Q: What is the target, and where does the binder sit?

A: The target is an LTXXQ motif family protein from Tenacibaculum. The site spans several helices and a loop near the N-terminus, mixing lysines and arginines with hydrophobic side chains. The binder is a helical miniprotein of 79 residues. None of these designs has been made or assayed, so every structure and outcome is a prediction.

Q: These are the sequences we start from.

Target: MKRIVLLTTLCLLTFKVNAQRGPGNPKIKAFKIAFITEKLNLNETEAAKFWPIYNKFEDTNLSLIQKEKKEIRKKVKEAGGIEKISDKEAETYLSKLQEVRKALYDNKIQFHNSLIEFLPAKKILLLEIAEHEFNRRLMERLKNRRMERRR

Starting binder: MNEEEFEEGYELFQEYMDILEEIFEEKLPDNDEDMDRAVALFIYYFNQFVDAFEDFEDGEISLEEFKEILEELMFLYIQ

This is the structural model for those sequences.
């Protein structure tokens, strides 16, 4: 029993450390940065200008998405779901939703306008394509990890 | 930290990561805009969970502090 526990503990420590620090398990943000940098073929000067603008764009987007979640989705859930709110309350939530969607759109336009100052329109369009491709690859990576864990 | 504390923290981390991925997959929308927003939230919280575990693994936070952070992050994500 003690030998089995010791061997099991040693294997778990070795396996856990290797699995956590394996070449295929970087932080998702670091994976996204590497993917976009390579896809757009950003040189050092372009990358130095691009990433602060991109990060600000993402931070603003996240703030808006969290605002929608907190002020609309959470509130409806706390009321007991859509069937428990009045049409008047729903009109208020629809108005807030449209405000958030407009702000998301305006943020994207401002982002593109900032990039056009130093990036060709072709790279900006490629960024849009690359973001959707990254999302697909992320989904595949997560699905594969779950299959490995279930085994 | 001792082996028992590390093992407990690692098991908790794996449980929370599984729950995070399950919630994300259950709530996957069928349009590109909602998908992009869902992915942005998932990436943000995924990285926060990983950062917390790295702090725990490096000994910068205790097992109890790590548990509190995991609970807070999951609460914020589920909201």

Each replacement goes into the best binder so far, called the template. What does A40N do?

A: A40, in the binder's second helix, only grazes target L62 and I65. The replacement brings a predicted gain and is carried forward. N40 hydrogen-bonds to target N135, and the pose shifts, bringing binder D32 and D36 against target H132. An amide offers a bond that alanine cannot, though the shift may also contribute.

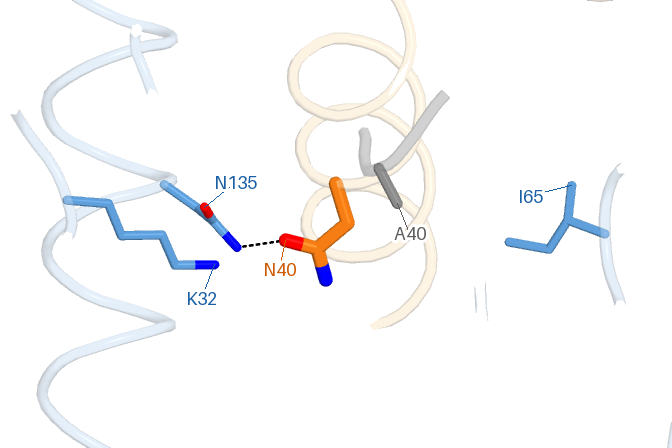
A40N near target K32, I65 and N135, with the old side chain gray, the new one orange and target residues blue. Throughout, dashed lines are the polar contacts of just the one model drawn; the text goes by what most predictions agree on, which may be fewer bonds.

Q: And V50L, further along that helix?

A: V50 rests against target N25 and K27. This design ranks lower, so valine stays. Leucine keeps K27 but loses N25, and the pose moves, suggesting that the longer side chain fits this loop less well.

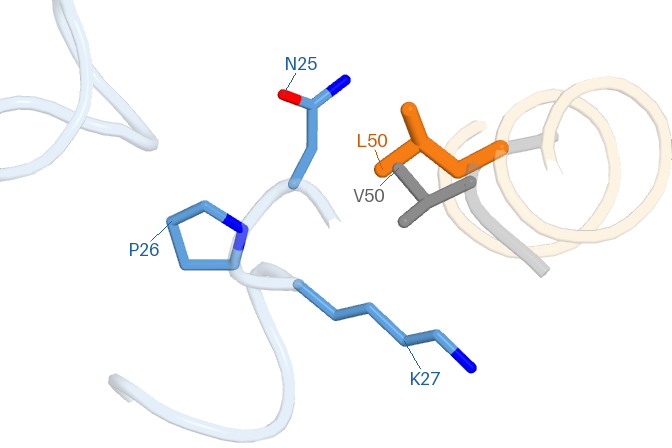
V50L with target N25, P26 and K27.

Q: What about L76F, in the third helix?

A: L76 lies against target K69 and K70, and its backbone hydrogen-bonds to K69. The predicted loss is large, and leucine is retained. No reliable binding pose emerges; the ring may be too bulky here.

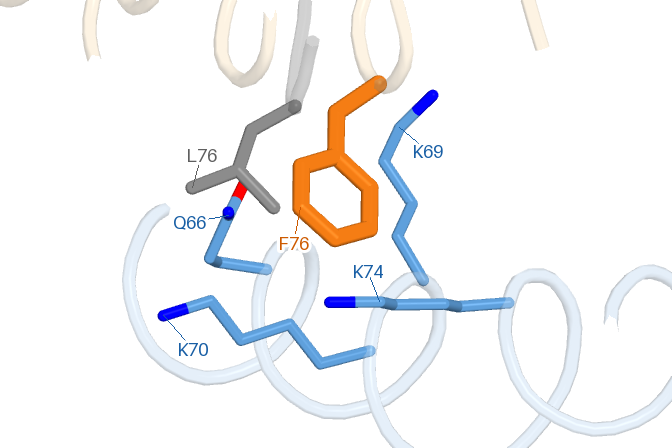
L76F beside target Q66, K69, K70 and K74.

Q: How does E22D fare?

A: E22, in the first helix, hardly reaches target R146. The calculation favors the replacement, which joins the template. D22 forms salt bridges with target R146 and R149. The charge is unchanged, so the shorter side chain probably positions it better.

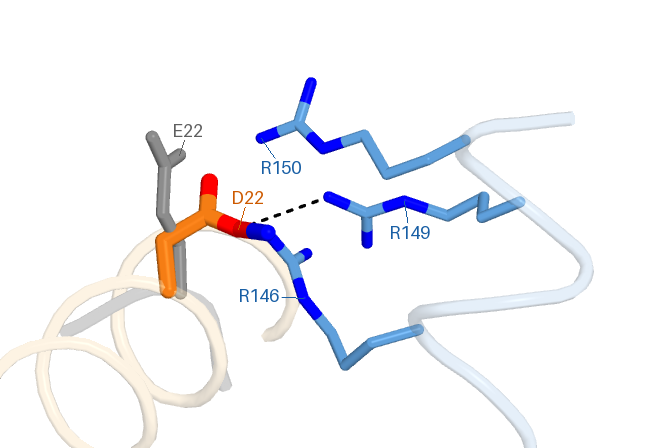
E22D with target R146, R149 and R150.

Q: What happens with M35F?

A: M35, in the second helix, contacts target N135, R136 and M139. The design ranks far lower and is dropped. Its placement is uncertain, perhaps because a rigid ring cannot follow a surface that flexible methionine can.

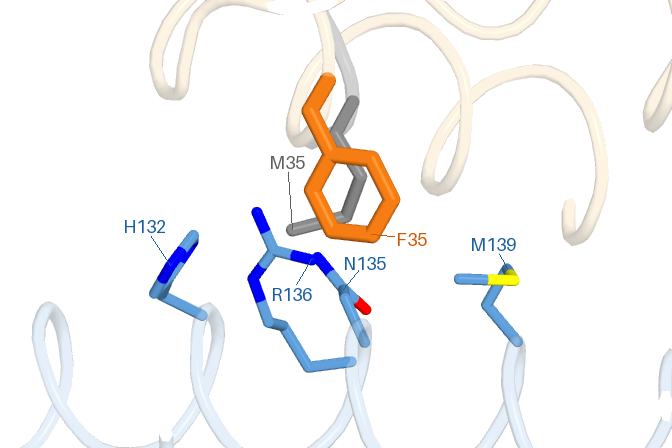
M35F among target H132, N135, R136 and M139.

Q: And F24W?

A: F24, in the first helix, sits on the hydrophobic target pair M139 and L142. Tryptophan is strongly disfavored by the calculation, so F24 remains. There is no dependable pose to inspect, but the larger ring may not fit.

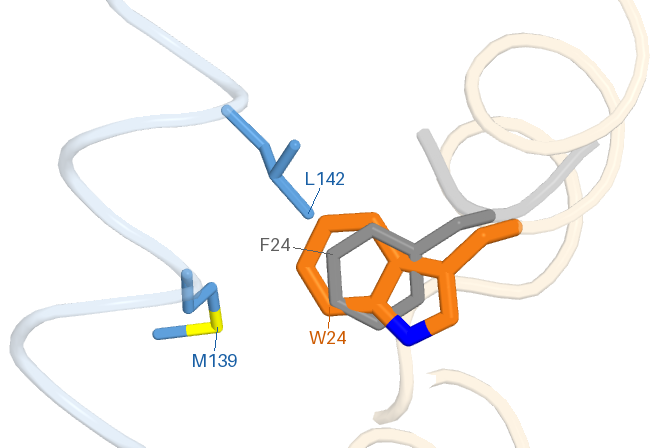
F24W at target M139 and L142.

Q: What does Q79E do at the binder's C-terminus?

A: Q79 leans on target R73 and hydrogen-bonds to it through the backbone. A large predicted loss rules the replacement out. E79 still touches R73, and gains a salt bridge to target K77 and a backbone bond to K69. However, binder E21, F24 and Y44 lose contacts with target L142, M139 and N61, respectively, which may outweigh the new charge pair.

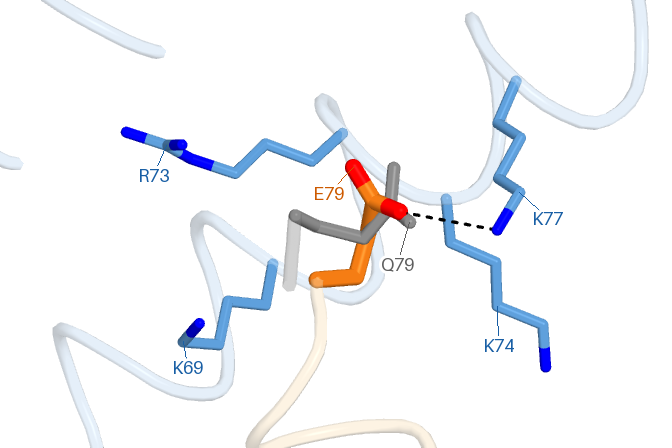
Q79E with target K69, R73, K74 and K77.

Q: What about D18E/E57T/Y77N together?

A: Binder D18 forms a salt bridge with target R149, E57 brushes target G22, and the backbone of Y77 bonds to target K69. The combination ranks far lower and is discarded. It yields no trustworthy pose, and the blame cannot be assigned to any one replacement.

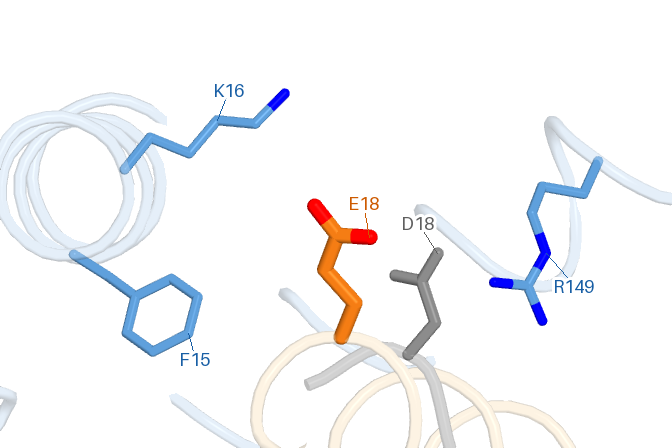
D18E with target F15, K16 and R149.

Q: How does Y45N turn out?

A: In the template, Y45 of the second helix hydrogen-bonds to target Q66 and lies against Q66 and K69. The calculation strongly disfavors the change, and tyrosine stays. N45 scarcely reaches Q66, so polarity without the ring's length and surface seems insufficient.

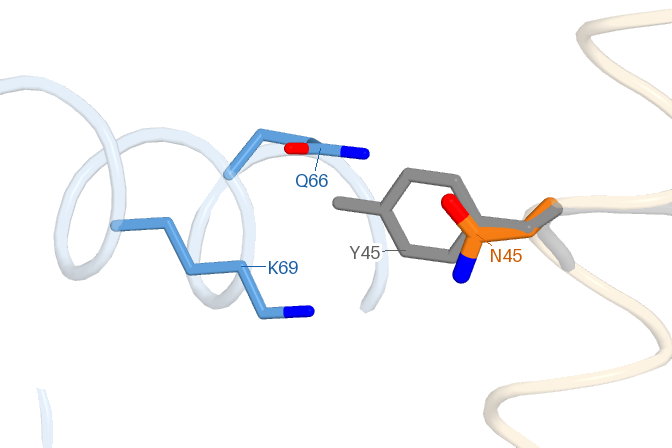
Y45N beside target Q66 and K69.

Q: And D18K/D36A/F42L?

A: Binder D18 pairs with target R149, D36 hydrogen-bonds to target H132 and N135, and F42 contacts target L142. The predicted loss is large, leaving the template as it is. No convincing pose is found. Lysine facing arginine, lost hydrogen bonds and a smaller hydrophobe are all plausible causes, but this design cannot separate them.

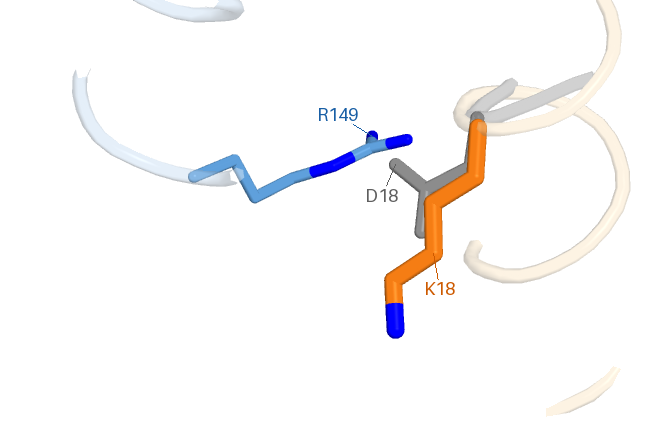
D18K near target R149, with the variant laid onto the earlier design's pose.

Q: What does Y45M do?

A: It replaces the tyrosine that bonds to target Q66 and rests on Q66 and K69. This design ranks far lower and is set aside, with no reliable pose. Since neither asparagine nor methionine substitutes, the position probably benefits from tyrosine's combination of ring and hydroxyl.

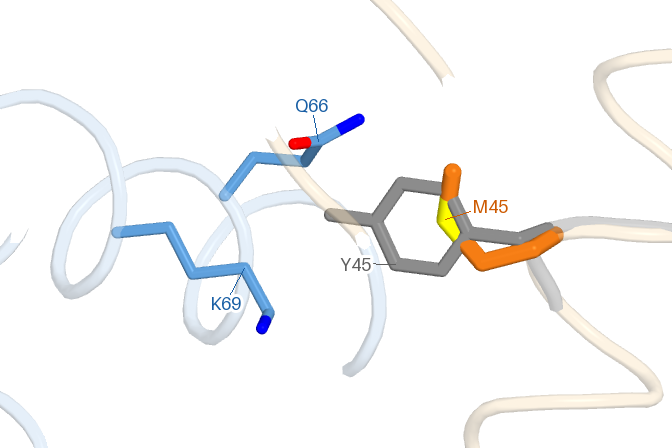
Y45M near target Q66 and K69, with the variant laid onto the earlier design's pose.

Q: What about D36E?

A: D36, in the second helix, touches target H132 and hydrogen-bonds to it and N135. The result is a large predicted loss, so aspartate is kept. The binder has no well-defined placement; an extra methylene may push the carboxylate past its partners.

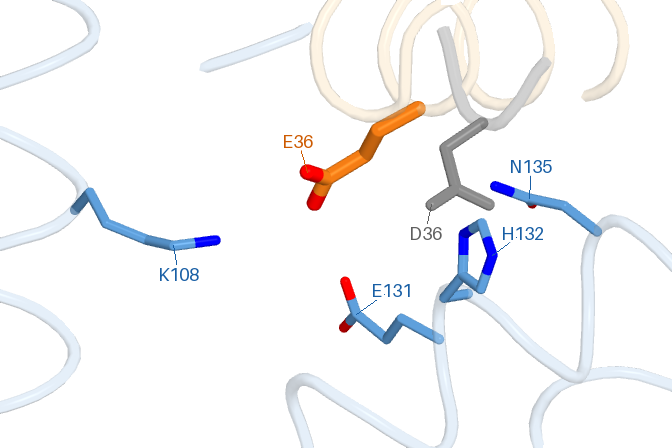
D36E with target K108, E131, H132 and N135.

Q: And F53L?

A: F53, in the second helix, makes only glancing contact with target N25. The ranking is essentially unchanged, and the template keeps phenylalanine. Leucine is just as marginal against N25, suggesting that this position contributes little to the interface.

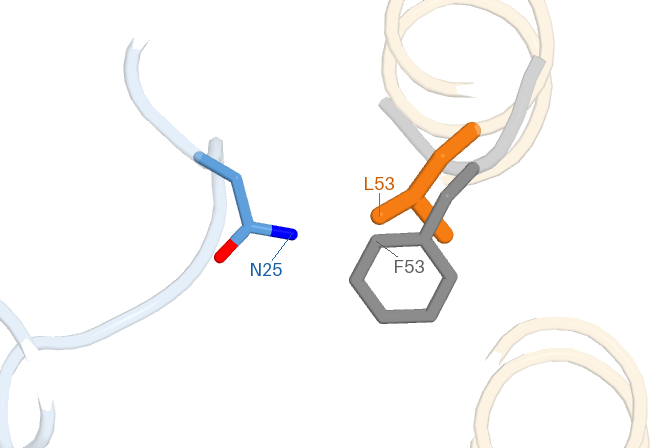
F53L near target N25.

Q: How does E21A compare?

A: E21, in the first helix, lies along target L142 and forms a salt bridge with R145. Alanine is disfavored by the calculation and not adopted. It holds no lasting target contact, and binder D18 switches from target R149 to R145. Glutamate likely supplies both useful reach and charge.

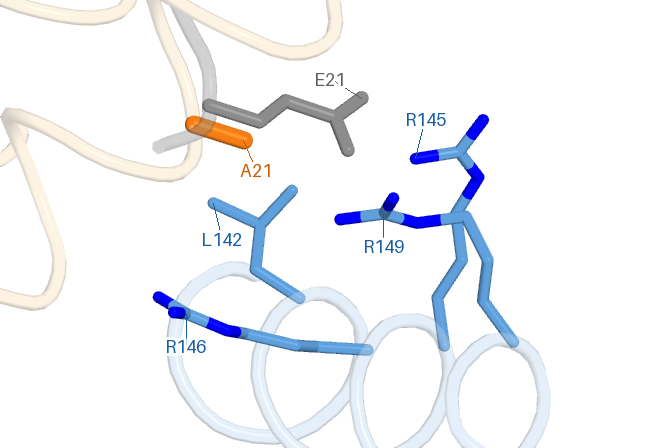
E21A with target L142, R145, R146 and R149.

Q: What happens with V39L?

A: V39, in the second helix, sits against target N135. The design ranks far lower, so valine remains. No credible pose results, possibly because there is no room for a longer side chain.

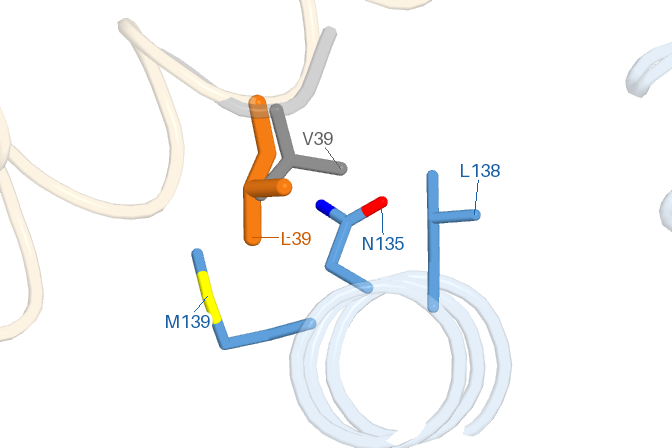
V39L beside target N135, L138 and M139.

Q: And N47D?

A: In the template, N47 of the second helix barely meets target K29. Aspartate gives a predicted gain and is carried forward. D47 nestles against target K27 and I28 and hydrogen-bonds to the backbone of I28 and K29. A carboxylate suits the exposed backbone NH groups at the start of a helix, which may explain the gain despite binder Y44 losing target E58 and N61.

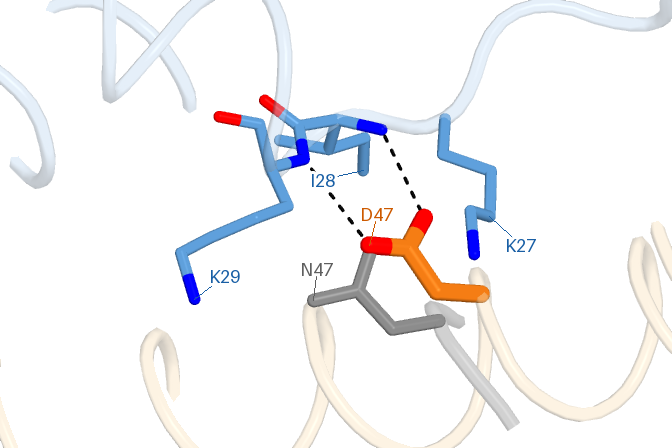
N47D with target K27, I28 and K29.

Q: What does F46G do next door?

A: F46 contacts target F15 and I28. This design ranks lower and is not kept. Glycine makes no persistent target contact, so the lost hydrophobic surface probably matters, and glycine may also loosen the helix.

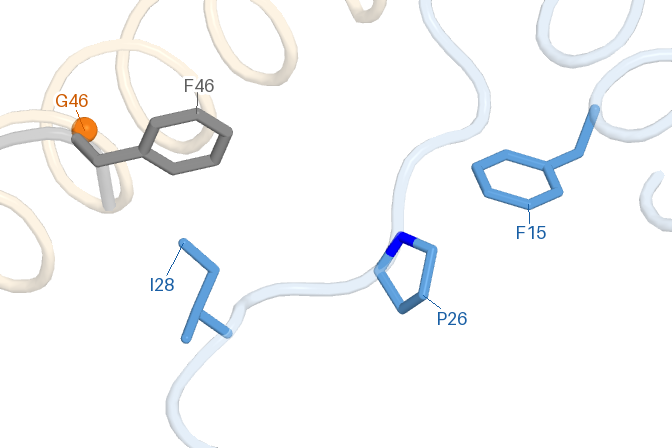
F46G near target F15, P26 and I28.

Q: And F46Y?

A: It adds a hydroxyl to the same ring that rests on target F15 and I28. The calculation favors it, and it enters the template. Y46 keeps I28 but not F15, while binder Y10 moves from target A19 to P23. Together with the glycine result, this suggests that a ring against I28 is useful. The contacts do not explain tyrosine's advantage.

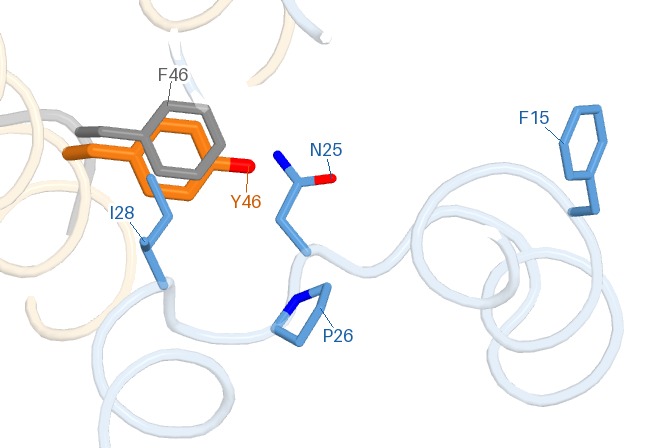
F46Y with target F15, N25, P26 and I28.

Q: What about F13L/E25L/R37D?

A: In the first helix, F13 touches target N25, while E25 lies against target R146 and forms a salt bridge with it. R37, in the second helix, has no stable target contact. The combination ranks higher and becomes the template. L13 keeps N25, L25 spreads across target L142, K143 and R146, and D37 touches target I65 and pairs with R101, as binder E33 now does too. Wider hydrophobic contact and better charge matching could both help, but no replacement can be credited individually.

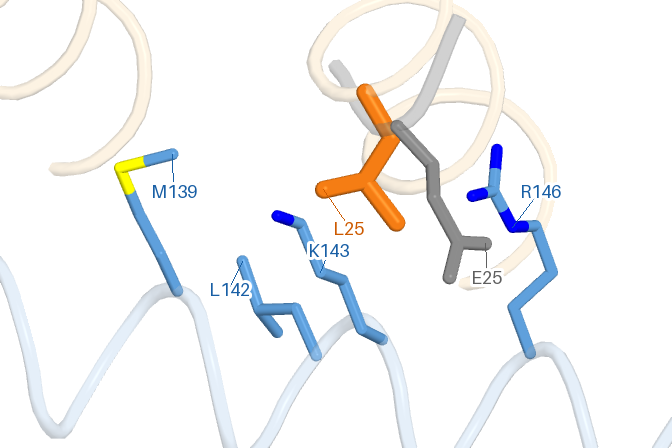
E25L with target M139, L142, K143 and R146.

Q: Which design is best overall?

A: The one carrying F13L/E22D/E25L/R37D/A40N/F46Y/N47D. It ranks far above the start, and its interface is predicted with confidence.

Final binder: MNEEEFEEGYELLQEYMDILEDIFLEKLPDNDEDMDDAVNLFIYYYDQFVDAFEDFEDGEISLEEFKEILEELMFLYIQ

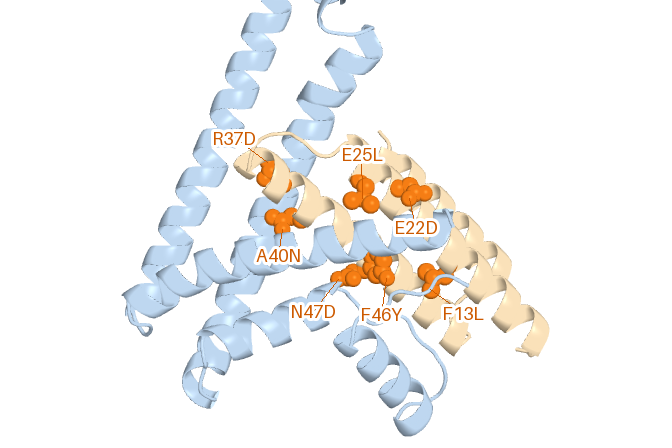
The whole final complex, with the target pale blue, the binder pale orange and side chains that differ from the start as orange spheres.

Q: What does this target want from a binder?

A: The predictions favor acidic side chains facing its basic residues: binder D18, E21 and D22 at target R145 and R149, E33 and D37 at R101, and D51 at K27. Binder D47 caps the backbone of target I28 and K29, and D36 bonds to target N135. Length matters, with aspartate preferred over glutamate at both 22 and 36.

They also favor well-fitted hydrophobic contacts: binder F24, L25, L28 and M35 over target M139 and L142, and F42, I43 and Y46 around target I28. The backbone of the binder's C-terminal end bonds to target K69. Asparagine is favored at 40 and tyrosine at 45, although neither shows a steady target contact in the final model.

The calculation disfavors the bulkier side chains tried at binder positions 24, 35, 39, 50 and 76, and the removal of side chains at 21 and 46. Adding acid is not always favored either: Q79E gains a salt bridge, yet brings a large predicted loss as contacts elsewhere disappear.